# Nanobody mutations against peptide deformylase

The target was peptide deformylase.

Target sequence: MAILAISKLGNPILRQKAVPLTPAEIKKASFQQLIDDMFETMYDEPGIGLAAPQVGRSQQLVVMDCPGEGGFPKTVLINPTIQFYGPEQVEGWEGCLSVDGLRGKVTRPSTVRVTGLDRNAKPFDFEASGLYAVCIQHELDHLIGKLFIDRMTDFSTLTQMDEFQKYWQKEPASVI

Starting nanobody, numbered sequentially along the chain: EVQLVESGGGLVQAGGSLRLSCVASGIDVKKRVMAWYRQPPGNERDWVATIAREFLYYADSVKGRFTVSRDNAKNTLYLQMNSLEPEDTATYYCWDRKNRIWGQGTLVTVSS

Predicted complex (target, then binder):
Amino acid sequence: MAILAISKLGNPILRQKAVPLTPAEIKKASFQQLIDDMFETMYDEPGIGLAAPQVGRSQQLVVMDCPGEGGFPKTVLINPTIQFYGPEQVEGWEGCLSVDGLRGKVTRPSTVRVTGLDRNAKPFDFEASGLYAVCIQHELDHLIGKLFIDRMTDFSTLTQMDEFQKYWQKEPASVI
Amino acid sequence: EVQLVESGGGLVQAGGSLRLSCVASGIDVKKRVMAWYRQPPGNERDWVATIAREFLYYADSVKGRFTVSRDNAKNTLYLQMNSLEPEDTATYYCWDRKNRIWGQGTLVTVSS
Repeated sequence: MAILAISKLGNPILRQKAVPLTPAEIKKASFQQLIDDMFETMYDEPGIGLAAPQVGRSQQLVVMDCPGEGGFPKTVLINPTIQFYGPEQVEGWEGCLSVDGLRGKVTRPSTVRVTGLDRNAKPFDFEASGLYAVCIQHELDHLIGKLFIDRMTDFSTLTQMDEFQKYWQKEPASVI
Repeated sequence: EVQLVESGGGLVQAGGSLRLSCVASGIDVKKRVMAWYRQPPGNERDWVATIAREFLYYADSVKGRFTVSRDNAKNTLYLQMNSLEPEDTATYYCWDRKNRIWGQGTLVTVSS
């Protein structure tokens, strides 16, 4: 397993629409290795989600893993589509491995229904809420060339990491 | 070899405080998503708190009373536990997501 380089803000790949995968492409050993390398990369940063454009691959692949009941299970999303956005909104602090050292508040639907293929090219269809829903939306934005900074509506909340840790880290409504 | 060693457990009265430590070796705590879990007597392990970079997550049962933090220079993860209740009695474990490993645990007993 390898640690992959993270594409940073300004790299054109972060602004491209990622290419969907066929089941045959998903089953190739090289693609399965990419999934494993993306998990290893995400663990090493660390992060709780990672999209293939962030590692220099313009493909519709997302990996996610956040422990605890306030998190979500180890997840692989291939060719994902949000079929439904819930009516309730949540505001939370977001960060991104590709937008290094910055945080900002983003408002997103707190529930989504998502479909796609798992790592075995089998279809999934499930509803997610809370941090899971926020993280799914964050990562799927990478697949259409969007970053969390594009979703911000109040740029006065754009904050450097050290200042976030000083003043905002203990805010009880923070959601990633 | 990766090792996690918890300490700081003991007997405390309800309403009291304790700080647990998890000293890590073989990893850099600053480069990990790490968590605290607890196992009440005769029960399964329950999630308590997670630290992911600068983001902190808490189980509803401990939110506002417990604080997770780390000291990167000492390679140590902390759990500050305030306003302890008898229901907080458990063996507390730290956990590293990447290696899926546990420490050996430290026992906390909260008397009424």

All structures and binding outcomes described here were computed predictions, and none was measured in an experiment.

## T50→Y

The first mutant put tyrosine in place of the nanobody's T50, a CDR2 residue that rested against target P67. Predicted affinity fell. The mutant could not be placed reliably on the target, perhaps because the ring was too large for this spot.

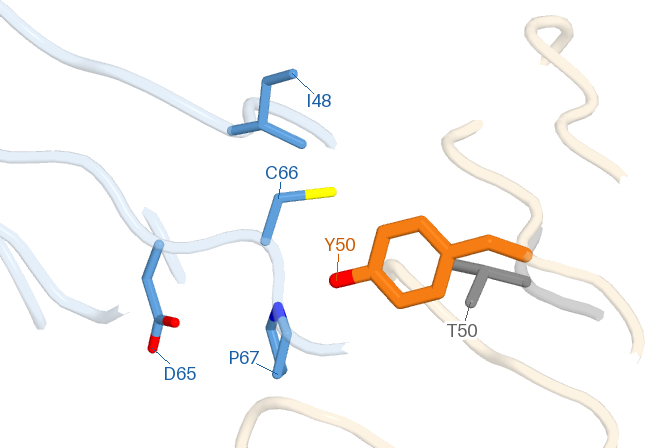
T50→Y, with the old side chain in gray, the new one in orange, and target I48, D65, C66 and P67 in blue. In every panel, a dashed line is a polar contact in that particular model; the text counts only contacts that most of the models share.

## T50→N

Asparagine was tried at the same contact with target P67. This also lowered predicted affinity and left the binding geometry uncertain. Since asparagine is not bulky, threonine's branched shape and methyl group may have mattered as well as its size.

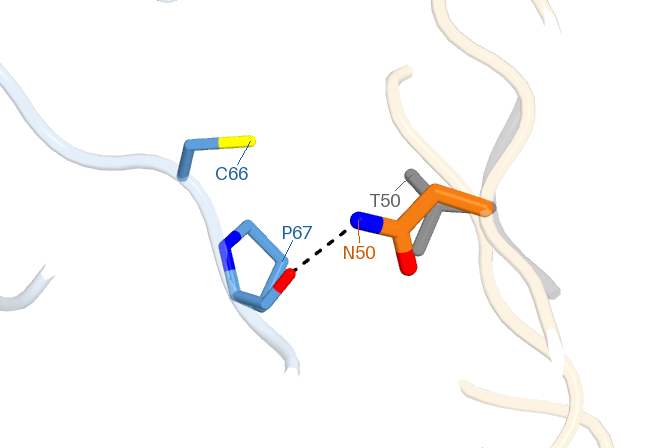
T50→N beside target C66 and P67.

## Y57→D

In CDR2, Y57 lay against target L131 and was changed to aspartate. Predicted affinity fell sharply, and no dependable complex emerged. A short, charged side chain was probably a poor partner for leucine.

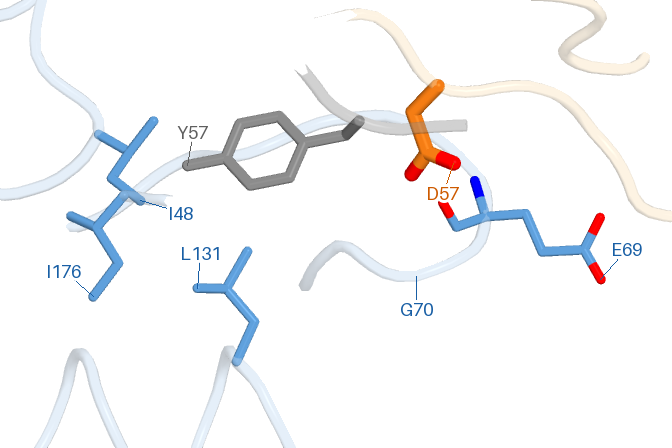
Y57→D with target I48, E69, G70 and L131.

## R97→G

Glycine replaced R97 in CDR3, which touched target Y43 and hydrogen-bonded to the backbone of target G47 and D65. A large fall in predicted affinity followed. The new contacts were unclear, but glycine has no side chain to reach those backbone groups and may also have loosened the loop.

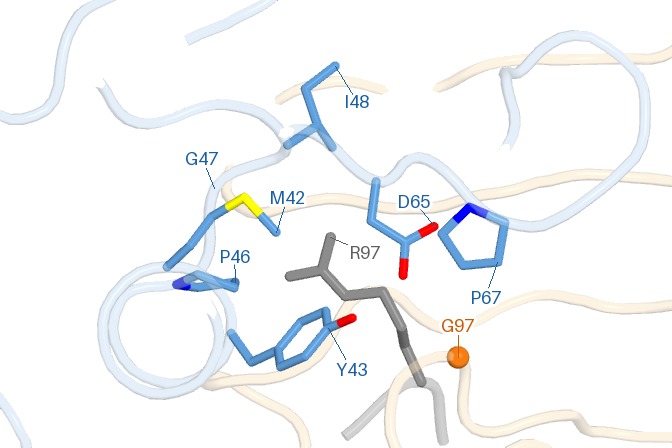
R97→G near target Y43, G47 and D65.

## E54→W

This mutation put tryptophan at CDR2 position 54. The glutamate had formed a salt bridge with target R103, packed against target R103, M161, F164 and Q165, and made a backbone hydrogen bond to target Q169. Predicted affinity fell, with no trustworthy placement. Lost charge pairing, added bulk or both could have been responsible.

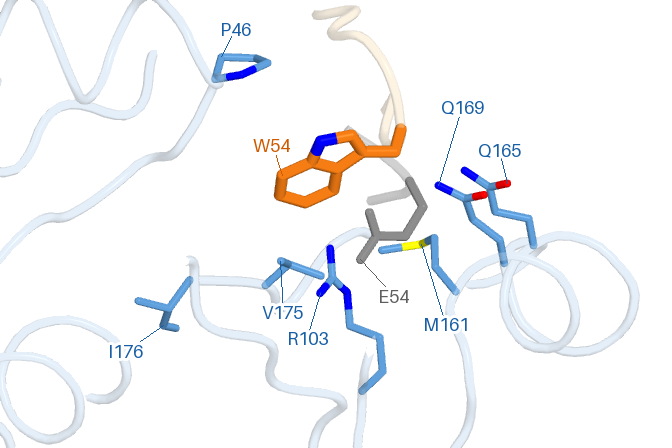
E54→W among target R103, M161, Q165 and Q169.

## A52→I

A52 in CDR2, which only grazed target I48, became isoleucine. Predicted affinity was essentially unchanged. The larger side chain did pack against target I48, apparently for no net benefit, and the starting sequence remained the working design.

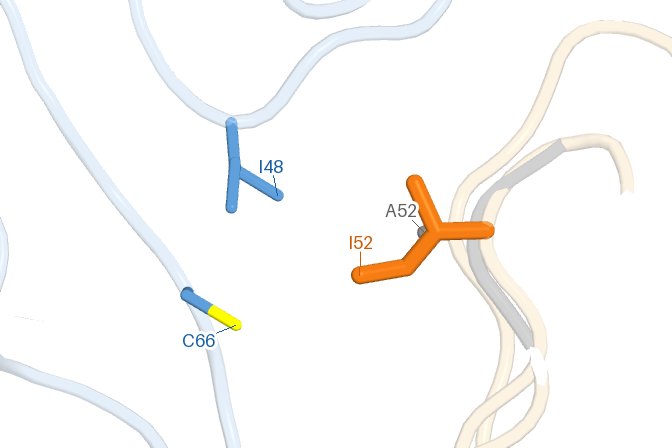
A52→I beside target I48 and C66.

## R97→S

Serine took the place of the CDR3 arginine that reached target Y43, G47 and D65. Predicted affinity dropped steeply, and the complex was poorly defined. Serine can donate a hydrogen bond, but was probably too short to make arginine's.

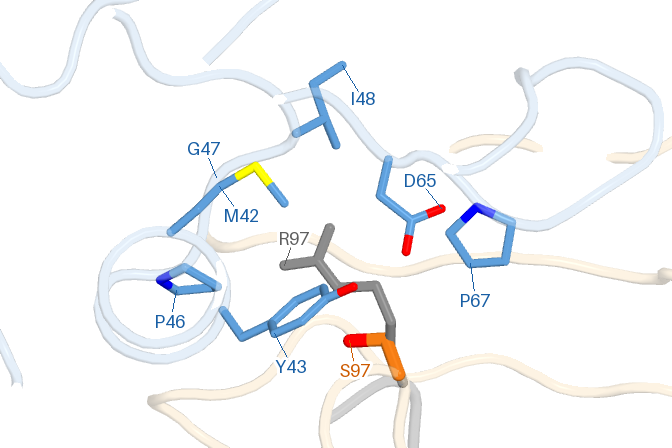
R97→S with target Y43, G47 and D65.

## K98→I

K98 in CDR3, which formed a salt bridge with target E40 and leaned on target Y43, was mutated to isoleucine. The result was a fall in predicted affinity. No arrangement was convincing, and a purely hydrophobic side chain likely could not make up for the missing charge.

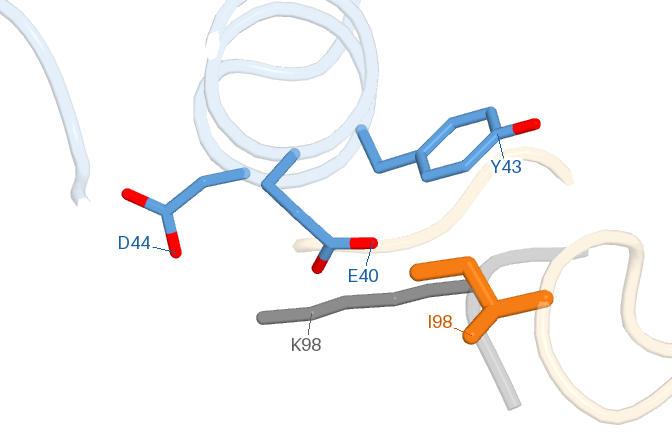
K98→I near target E40, Y43 and D44.

## A52→W

Tryptophan replaced A52 at its light contact with target I48. Predicted affinity fell a long way. The mutant had no clear binding mode, and space that accepted isoleucine may have been too tight for a rigid double ring.

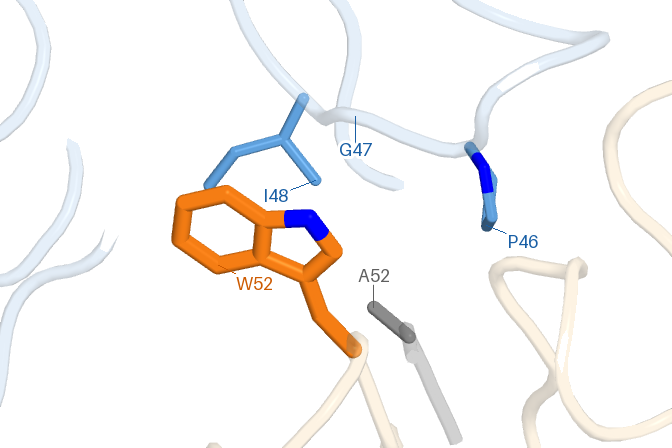
A52→W with target P46, G47 and I48.

## F55→N

F55 in CDR2, nestled among target W93, E94, R103, F164 and I176, was changed to asparagine. The mutation reduced predicted affinity and left the contacts unresolved. A small amide presumably could not cover this partly aromatic patch as the phenyl ring had.

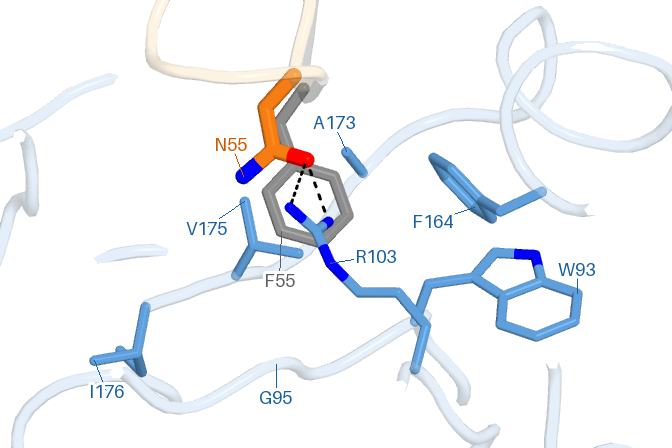
F55→N among target W93, R103, F164 and I176.

## R97→P

Proline was substituted for R97, the partner of target Y43 and of the target backbone at G47 and D65. Predicted affinity fell heavily, without a reliable structure. Proline may have distorted CDR3, but the similar results with glycine and serine pointed to loss of the arginine as the shared cause.

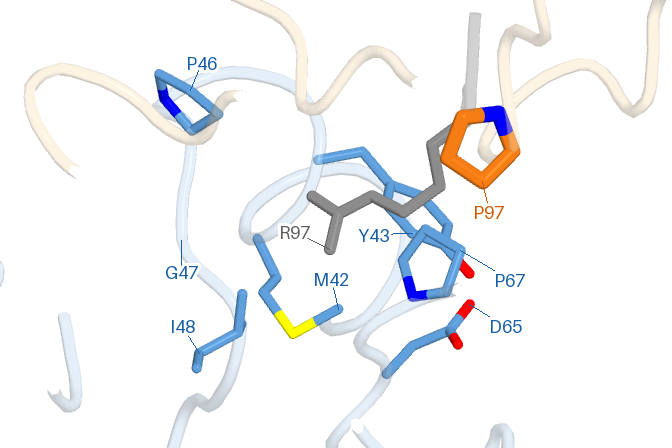
R97→P beside target Y43, G47 and D65.

## Y57→M

Methionine replaced the CDR2 tyrosine lying against target L131. Predicted affinity went down, though less than with aspartate. The placement was uncertain, but the comparison suggested that a hydrophobic chain could partly stand in for the ring.

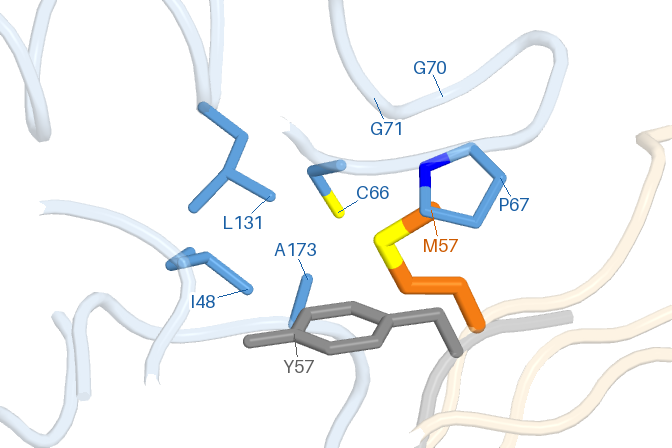
Y57→M with target I48, P67 and L131.

## R32→H

R32 in CDR1, which brushed target D44 and P46, was changed to histidine. Predicted affinity rose, and this mutant became the working design. H32 kept only a glancing contact with target P46, so the contacts did not explain the gain.

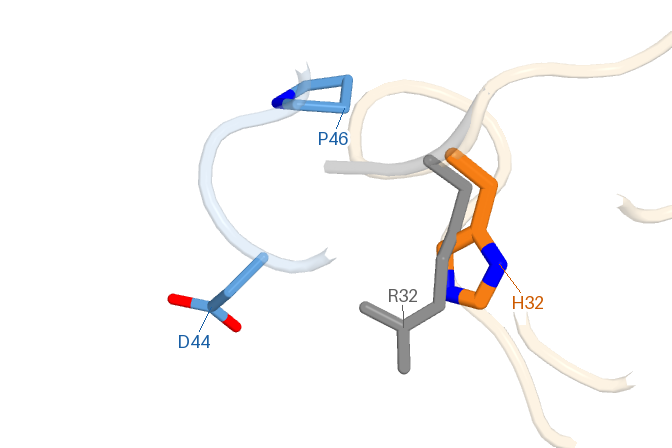
R32→H near target D44 and P46.

## A52→Y

With H32 in place, the nanobody's A52 lightly touched target I48 and I176, and it was mutated to tyrosine. The fall in predicted affinity was large, and no credible complex was obtained. As with tryptophan, an aromatic ring probably crowded the site.

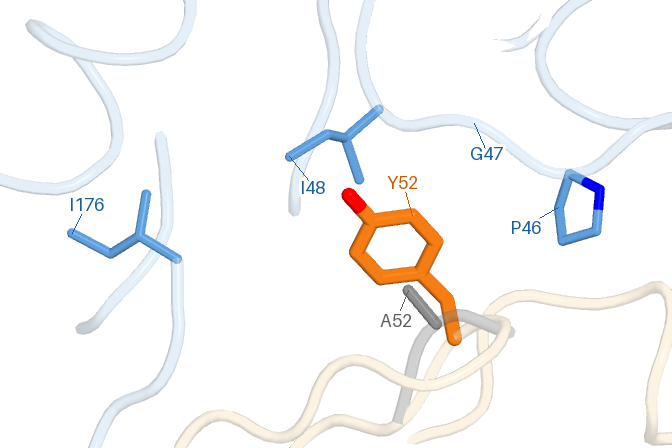
A52→Y with target P46, G47, I48 and I176.

## K98→R

Arginine replaced the CDR3 lysine that paired with target E40 and rested on target Y43. This raised predicted affinity. R98 kept both interactions and added packing and a salt bridge with target D44, probably because its broad guanidinium group could span both acids on that helix.

Elsewhere, nanobody R53 lost contact with target I176, and nanobody F55 and Y57 with target A173. K98→R joined R32→H in the working design.

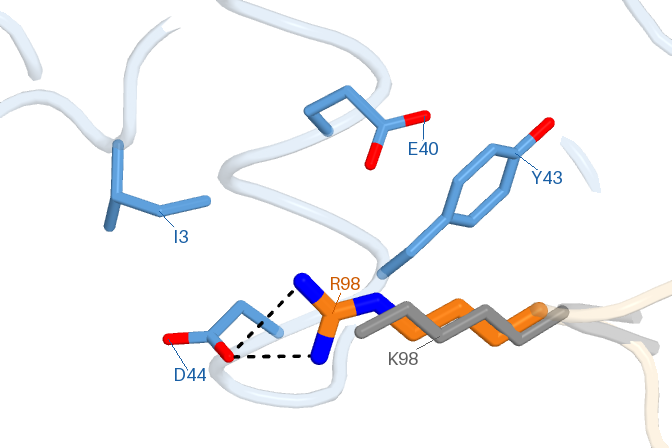
K98→R beside target I3, E40, Y43 and D44.

## F55→H

Histidine was tried at F55, whose ring now lay against target W93, E94, R103, F164, V175 and I176. Predicted affinity fell markedly, leaving the interface in doubt. Together with the asparagine result, this suggested that the patch favored a nonpolar side chain and that a ring alone was insufficient.

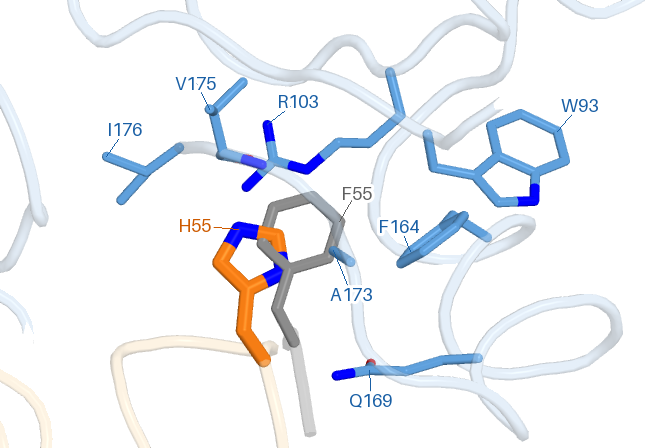
F55→H among target W93, R103, F164, V175 and I176.

## R100→K

Lysine replaced R100 in CDR3, which hydrogen-bonded to target Y43, formed a salt bridge with target D65 and sat near the positive charge of target K74. Predicted affinity rose, and the mutation was kept. K100 lost both favorable interactions and stayed close to target K74, so the contacts offered no clear reason for the rise.

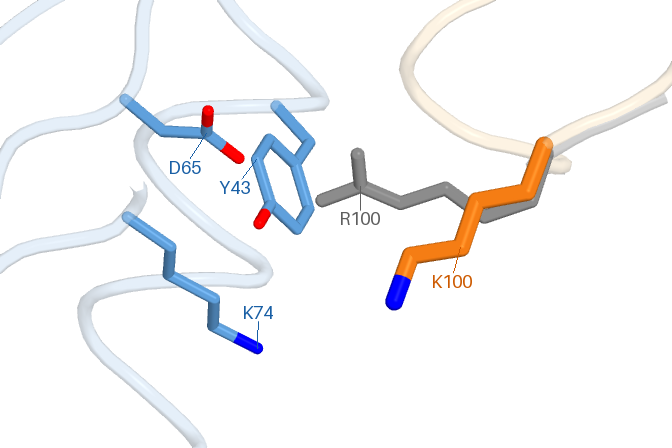
R100→K with target Y43, D65 and K74.

## R32→H, K98→R and R100→K together

The best design carried these three mutations. Its predicted affinity was far above that of the starting nanobody, and its interface was modelled with confidence.

Final sequence: EVQLVESGGGLVQAGGSLRLSCVASGIDVKKHVMAWYRQPPGNERDWVATIAREFLYYADSVKGRFTVSRDNAKNTLYLQMNSLEPEDTATYYCWDRRNKIWGQGTLVTVSS

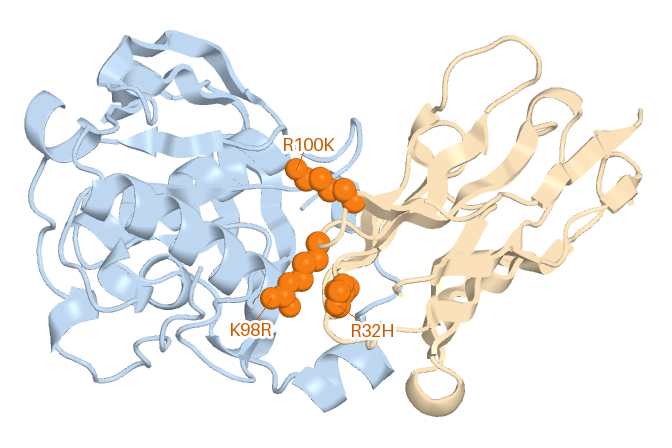
The whole final complex, with the target in pale blue, the nanobody in pale orange, and the side chains from R32→H, K98→R and R100→K as orange spheres.

## What the predictions favored for this target

In CDR3, the predictions favored long, positively charged side chains: R97 to reach the target backbone at G47 and D65, and R98 to pair with target E40 and D44. Both also packed against target Y43.

In CDR2, they favored an acidic E54 opposite target R103, a nonpolar aromatic F55 against target W93 and F164, the ring of Y57 on target L131, and a compact T50 on target P67. Nanobody V33, Y37, W47 and W95 also met the target loop from P67 to G70, and nanobody R53 engaged target E45 and P46, but none of these was varied.

Histidine at nanobody position 32 and lysine at 100 were preferred to arginine for reasons that remained unclear. Extra contacts were therefore an imperfect guide to predicted affinity, as A52→I also showed.

The predictions argued most strongly against glycine, serine or proline at nanobody position 97, large aromatic rings at 52, aspartate at 57 and histidine at 55. They also disfavored tyrosine or asparagine at 50, tryptophan at 54, asparagine at 55, methionine at 57 and isoleucine at 98.